Substitutions in a minibinder against a dihydrofolate reductase family protein

The target is a dihydrofolate reductase family protein from Alphaproteobacteria.

Target sequence: MAEPPQTAPRIRGYIAASLDGFIATPDGGVEWLAPYQEVEAGYGAFIAEIGTVVLGRTTFEQAMGFGIGWPYPGKRGIVVTSRPLHDPPEDVAAWNGGIPGLAGALRRGGQDGAWAGDAWIVGGAGLQQAFMDIGAIDRLDLFIVPELLGEGIPLFPRSARRHRLRLEGTAALPMGMVRLTYGPVPD

Starting binder sequence: MGFEEVLEMLKKRYARFLGMFVGAGDDYELHKRELKNIIRVALEYGSEEEARRIFEEIHKEFPKPRHFRGMTVRELFDFVLKEVEEEERRRR

Predicted complex (target, then binder):
Amino acid sequence: MAEPPQTAPRIRGYIAASLDGFIATPDGGVEWLAPYQEVEAGYGAFIAEIGTVVLGRTTFEQAMGFGIGWPYPGKRGIVVTSRPLHDPPEDVAAWNGGIPGLAGALRRGGQDGAWAGDAWIVGGAGLQQAFMDIGAIDRLDLFIVPELLGEGIPLFPRSARRHRLRLEGTAALPMGMVRLTYGPVPD
Amino acid sequence: MGFEEVLEMLKKRYARFLGMFVGAGDDYELHKRELKNIIRVALEYGSEEEARRIFEEIHKEFPKPRHFRGMTVRELFDFVLKEVEEEERRRR
């Protein structure tokens, strides 16, 4: 029997932002993105590579909405929160061990490789920034949407540090969108 | 909850779904699942006729998902409703 591939899970961002740098209106609304859902941005291939989704508590609550169901079927969910989750969906658990510990666990594939596949830091922006601040985003796919929101929740909230990234790819997409792919700068 | 309140709730839910999954127009199962969720919630609060009206009003504002472009909104409602009804029978 062949030894399984040695590729460690990557920790990834995959997110859309307005041209002026916001991921949502000030009230957290993303309805302005709805017209762009027809753009084929490669979500199917992306999500097939993802085994784990990581959410902050607010993002988790918004994703569950009116209690209709878990929007990431077949994916393990990790909710970064110090408070317990009451009656979470199957395969969803809280994490209260800090971001560096979570990043390490994700890259090891959890205990005995149980967390197969890449990890998607769904959001919010603060959680994504926390991973970025410790160098734990291995690939960021950023979709720039041709809109100016004027105000909102910034894609990259204020950080204690500047971060240099390496451009790994660009693509023009329909409806005036641009995909940018960034990764860490090698040492 | 009255018709207009359910309609507004489901429009907001659907717009949020579309925004959360921008660029995912090629994921048939994702989009079908959300349409089923919309219909299930609509049926929880009203009749099948009211659910159909809600579904039609939503699609006046938001385009049908890519894989369903060949259907009218009414045909899409009927297709998704049949899927919901079949699932409910299997769960019994």

Every structure and every verdict on binding here comes from computation, with no laboratory measurement behind it.

Problem 1. The starting binder is the first reference for comparison. What does the loop substitution D26L do?

Solution. It ranks about the same and is not kept. Aspartate grazes target E40, whereas leucine grazes target Y43. Neither seems to contribute much.

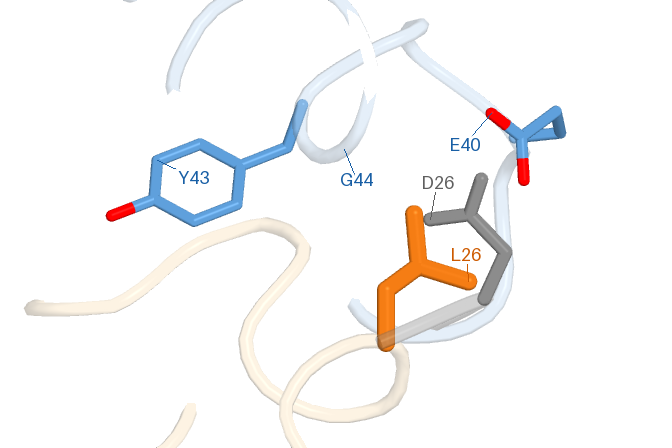
Binder D26L near target E40, Y43 and G44, with the old side chain gray, the new one orange and target residues blue. Dashes in these pictures mark polar contacts in a single prediction; the description keeps to bonds found in a majority of the models.

Problem 2. How does the binder fare with R66K, also in a loop?

Solution. It ranks better and becomes the reference. Lysine keeps the salt bridge to target E40 but gives up arginine's hydrogen bond to the target E38 backbone. Contacts also shift along the binder's first helix, where F17 now meets target F66 and M20 meets target Q62, so the benefit may be indirect.

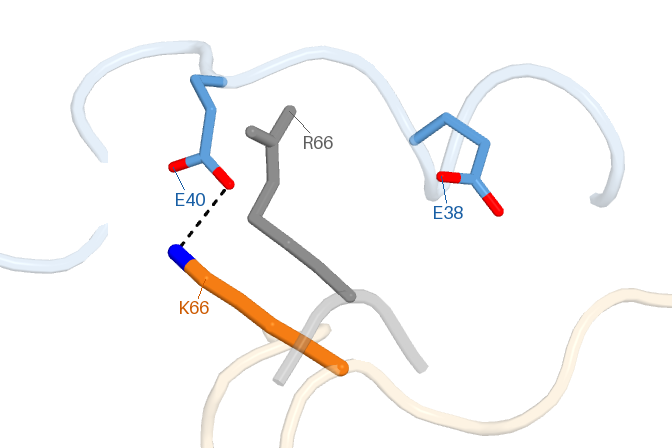
Binder R66K with target E38 and E40.

Problem 3. What follows from A24G in a binder loop?

Solution. The design comes out behind in the prediction. Alanine rests against target Y43, which glycine hardly reaches. The lost methyl contact or a looser backbone could be responsible.

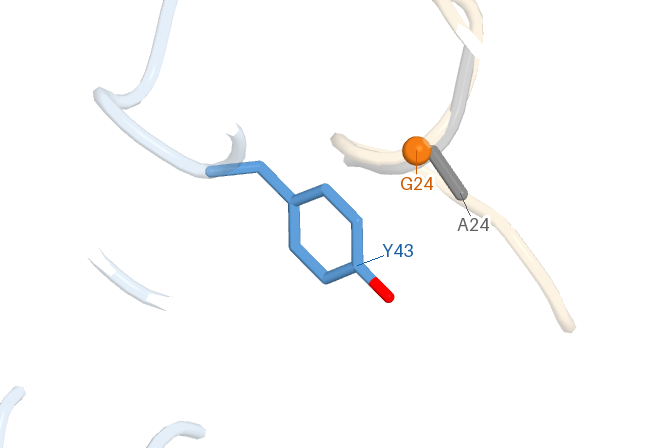
Binder A24G beside target Y43.

Problem 4. How does L30F, in the binder's second helix, compare with the reference?

Solution. It ranks worse. Both side chains lie against target I68 and P71, so the contacts leave the difference unexplained.

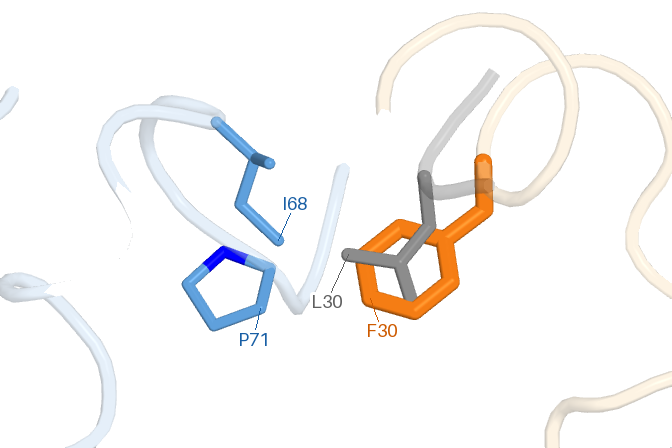
Binder L30F with target I68 and P71.

Problem 5. Does the binder loop substitution P63Q matter?

Solution. It is predicted to be harmless, but brings no gain and is set aside. Proline sits against target E38 and glutamine only skims it, suggesting that this contact matters little.

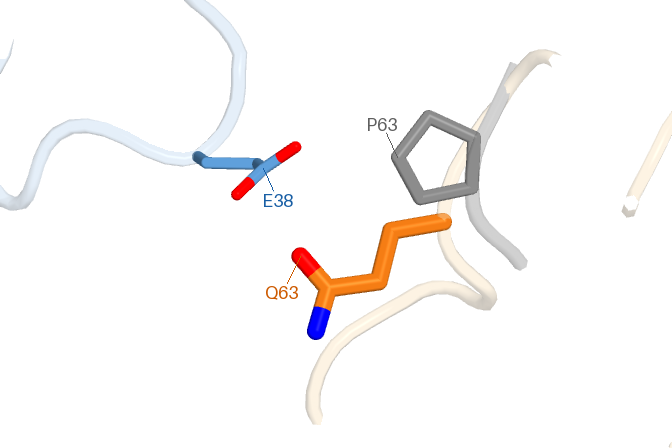
Binder P63Q next to target E38.

Problem 6. What happens with M20E in the binder's first helix?

Solution. The design ranks far worse. Methionine nestles among target Q62, A63 and F66, while glutamate finds no stable partner and the binder shifts position. A charge is probably costly to bury in this partly nonpolar patch.

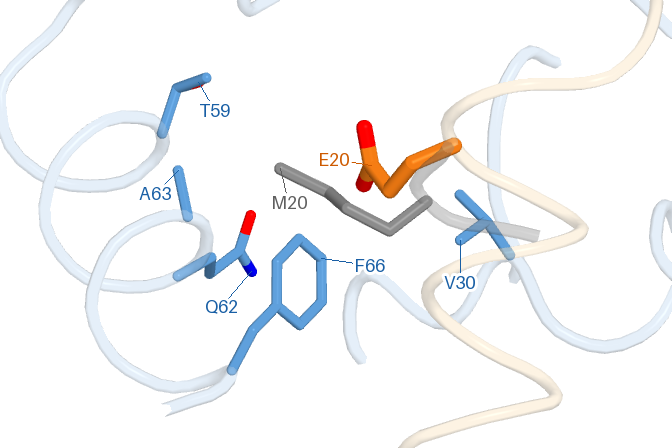
Binder M20E with target V30, T59, Q62, A63 and F66.

Problem 7. Where does the binder loop substitution G25A rank?

Solution. It is about level with the reference, which stays. Either residue only brushes target Q37, so the added methyl seems to be tolerated without finding a useful role.

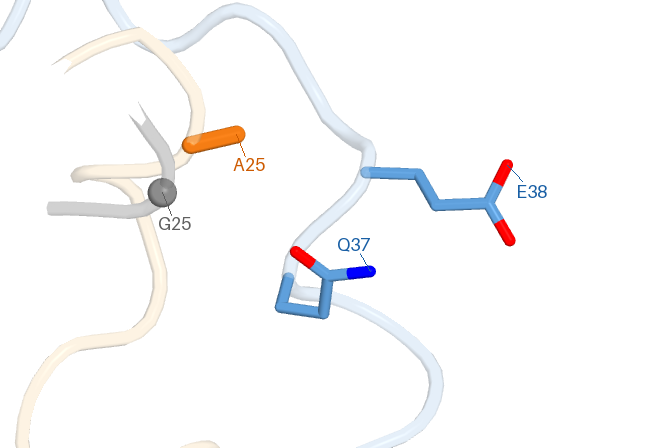
Binder G25A near target Q37 and E38.

Problem 8. What is the effect of R33Y in the binder's second helix?

Solution. It is predicted to be very harmful. Tyrosine preserves the hydrogen bond to the target I68 backbone but loses arginine's close fit against that residue. Binder F17, M20 and F21 all lose contact with target F66, suggesting a disturbance that spreads to the first helix.

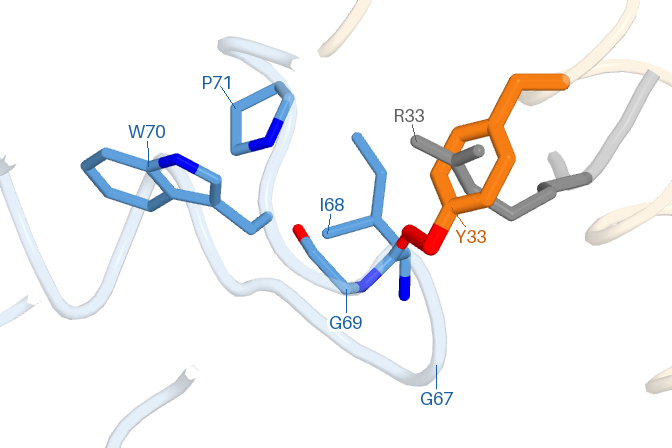
Binder R33Y with target G67, I68, G69, W70 and P71.

Problem 9. Back in the binder loop, how does A24W do?

Solution. It ranks worse. Tryptophan trades alanine's contact with target Y43 for target A16, A41 and F143. Meanwhile binder V22 leaves target L33 and Y36, and binder M20 leaves target A63. Since glycine also falls behind, a small side chain appears to fit best.

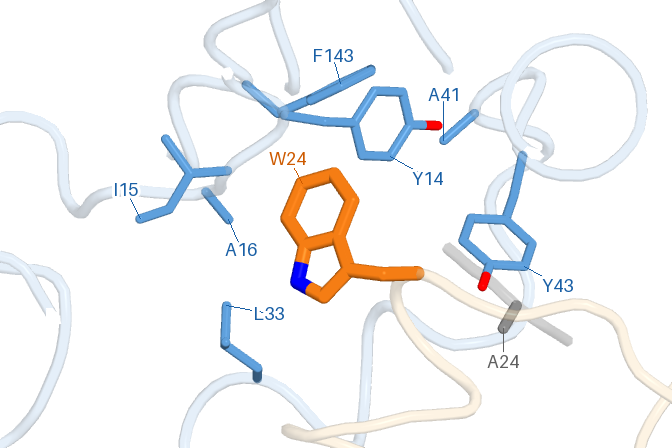
Binder A24W, with the old binder overlaid on the new pose, among target residues including A16, A41, Y43 and F143.

Problem 10. What does L18Y do in the binder's first helix?

Solution. It comes out far behind in the prediction. Tyrosine meets target A34 and Q37 just as leucine does, and the contacts offer no clear cause.

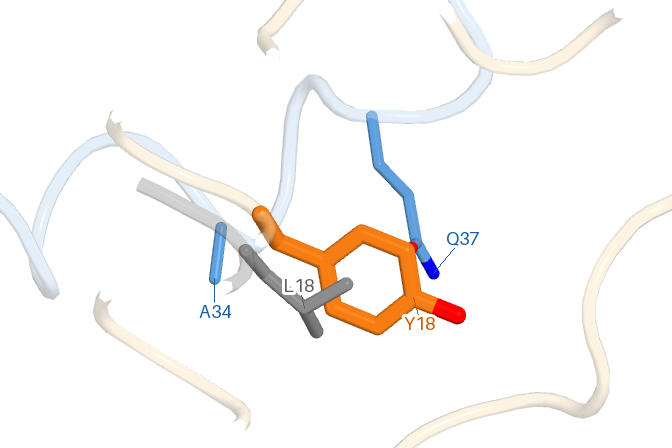
Binder L18Y with target A34 and Q37.

Problem 11. How does the binder respond to E34M in its second helix?

Solution. It comes out ahead in the prediction, so the reference now carries R66K + E34M. Glutamate only skirts target F66 and I68, while methionine settles against I68, plausibly a better match for that hydrocarbon side chain. Binder F21 also gains contact with target Y72, and binder R33 adds a hydrogen bond to the target W70 backbone.

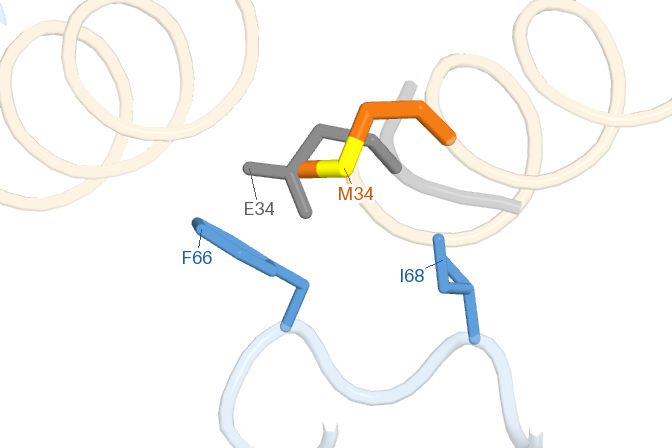
Binder E34M beside target F66 and I68.

Problem 12. What comes of G19V in the binder's first helix?

Solution. It is predicted to be harmful. Valine presses against target V30 and L33, which glycine scarcely touches, but binder R16, V22 and L30 lose contact with target E31, Y36 and P71, respectively. The added bulk may wedge the surfaces apart.

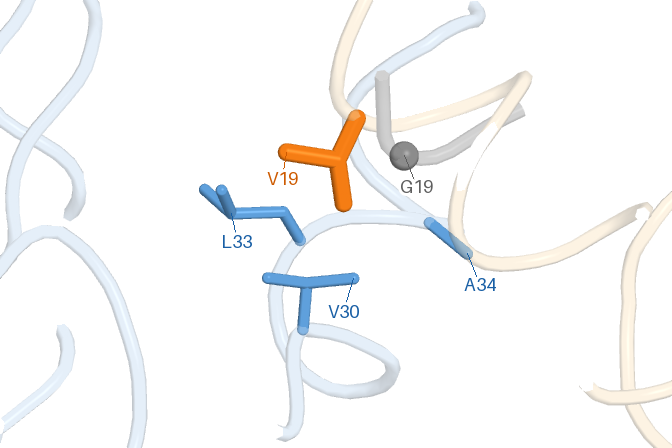
Binder G19V with target V30, L33 and A34.

Problem 13. How does the binder loop substitution P63V compare?

Solution. The ranking hardly moves, and proline stays. Valine keeps the contact with target E38 and loses a backbone hydrogen bond to target Q37, apparently at little cost.

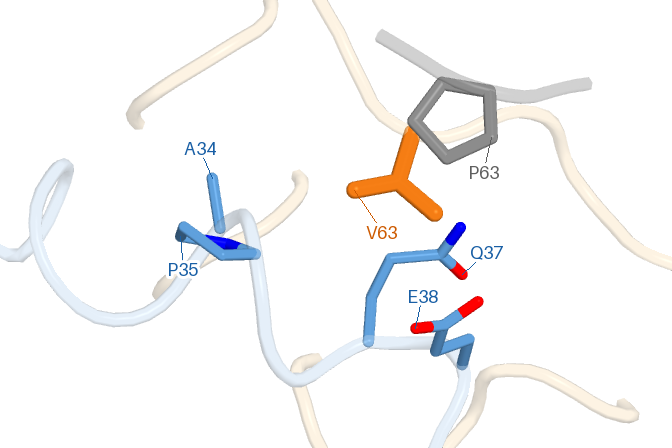
Binder P63V near target A34, P35, Q37 and E38.

Problem 14. What does L18Y do now that the reference includes E34M?

Solution. It ranks worse in this trial too. Both residues contact target A34 and Q37, but with tyrosine present binder F62 loses target A34. That loss is absent from the earlier trial, so it cannot explain both results.

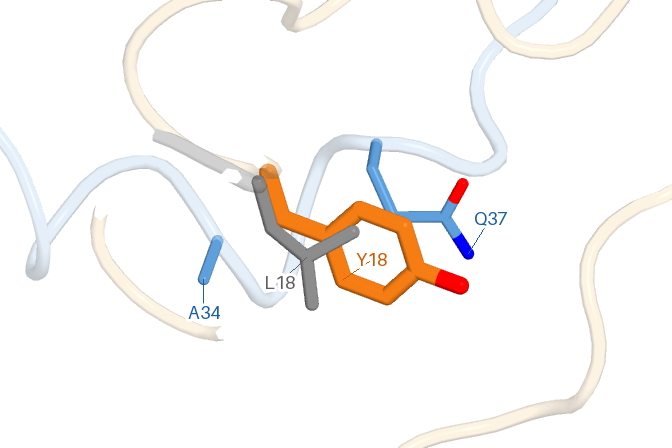
Binder L18Y beside target A34 and Q37.

Problem 15. What is predicted for D27G in a binder loop?

Solution. It comes out behind. Aspartate has a glancing contact with target Y43 and glycine has no lasting one, a small difference that hardly explains the drop.

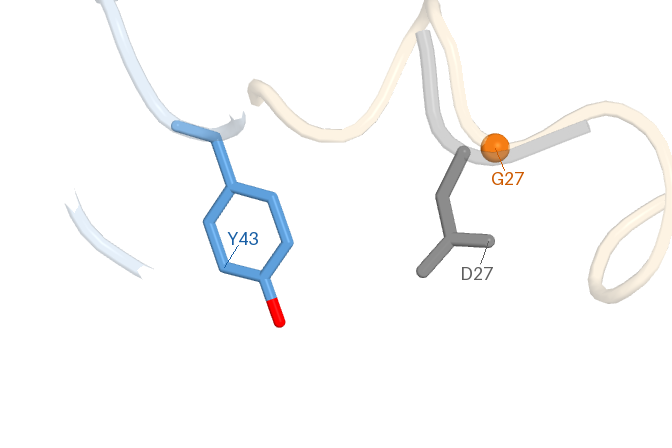
Binder D27G near target Y43.

Problem 16. How does R33F fare in the binder's second helix?

Solution. It ranks far worse. Phenylalanine still touches target I68 but cannot supply arginine's hydrogen bonds to the backbone of target I68 and W70. Binder M34 also loses target I68, and binder F21 loses target F66. Because tyrosine keeps a hydrogen bond and still falls far behind, arginine's flexible reach or charge probably matters too.

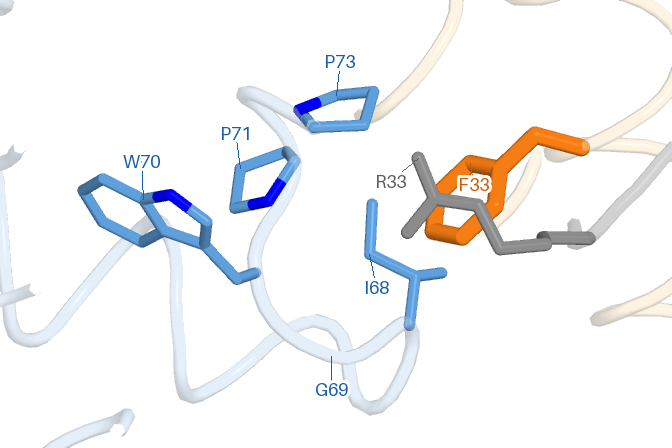
Binder R33F with target I68, G69, W70, P71 and P73.

Problem 17. What does the binder loop substitution D27A change?

Solution. It is predicted to be harmless, and the reference stands. Alanine loses the faint contact with target Y43 just as glycine does, which points to extra backbone flexibility as a possible cause of glycine's penalty.

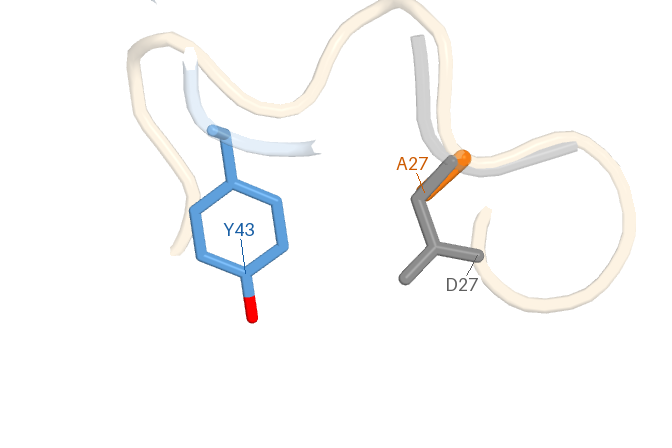
Binder D27A near target Y43.

Problem 18. Where does M20F, in the binder's first helix, rank?

Solution. It ranks better and is kept. Phenylalanine retains methionine's contacts with target Q62, A63 and F66 and extends to T59, although binder R16 loses target F66. A nonpolar ring seems to fill this patch more fully, consistent with the poor showing of charged glutamate.

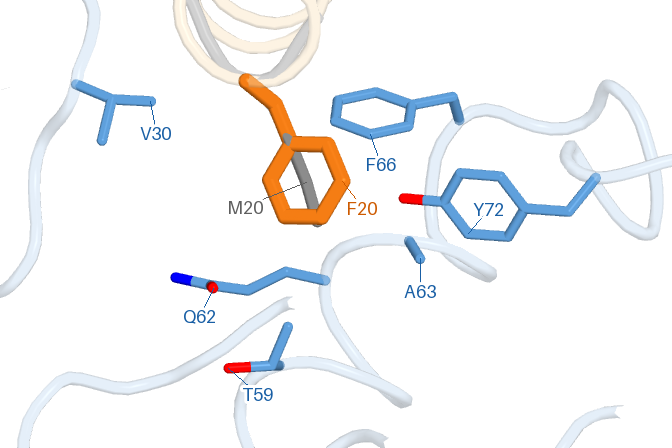
Binder M20F with target V30, T59, Q62, A63, F66 and Y72.

The best design overall carries R66K + E34M + M20F. It ranks far better than the start, and its interface is predicted with confidence.

Final binder sequence: MGFEEVLEMLKKRYARFLGFFVGAGDDYELHKRMLKNIIRVALEYGSEEEARRIFEEIHKEFPKPKHFRGMTVRELFDFVLKEVEEEERRRR

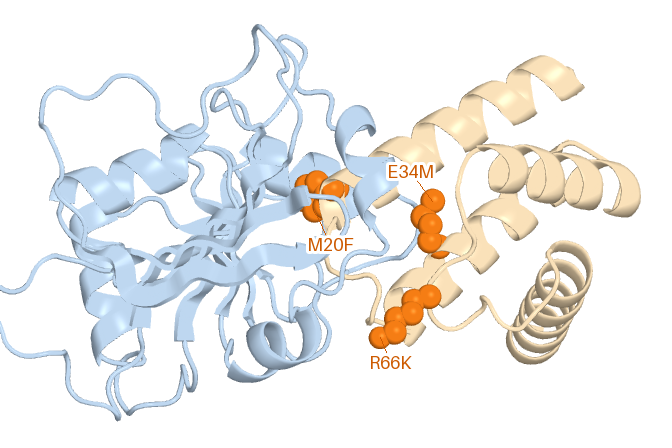
The final complex, with the target pale blue, the binder pale orange and side chains that differ from the start as orange spheres.

The predictions favor a binder that covers the target surface around F66 and I68 with nonpolar side chains. Phenylalanine at binder position 20 and methionine at 34 serve this purpose, alongside the unchanged F17 and F21. Binder position 33 favors arginine over either aromatic tried, although its hydrogen bonds to the target backbone are absent from the final model. Lysine is preferred to arginine at binder position 66, opposite target E40.

Elsewhere the predictions favor keeping binder L18 against target A34 and Q37, binder A24 against target Y43, and the tiny binder G19 near target V30 and L33. Binder positions 25, 26 and 63 tolerate the substitutions tried. The binder changes to avoid, by these predictions, are a negative charge at 20, the tested aromatics at 18, 24, 30 and 33, valine at 19, and glycine at 24 or 27.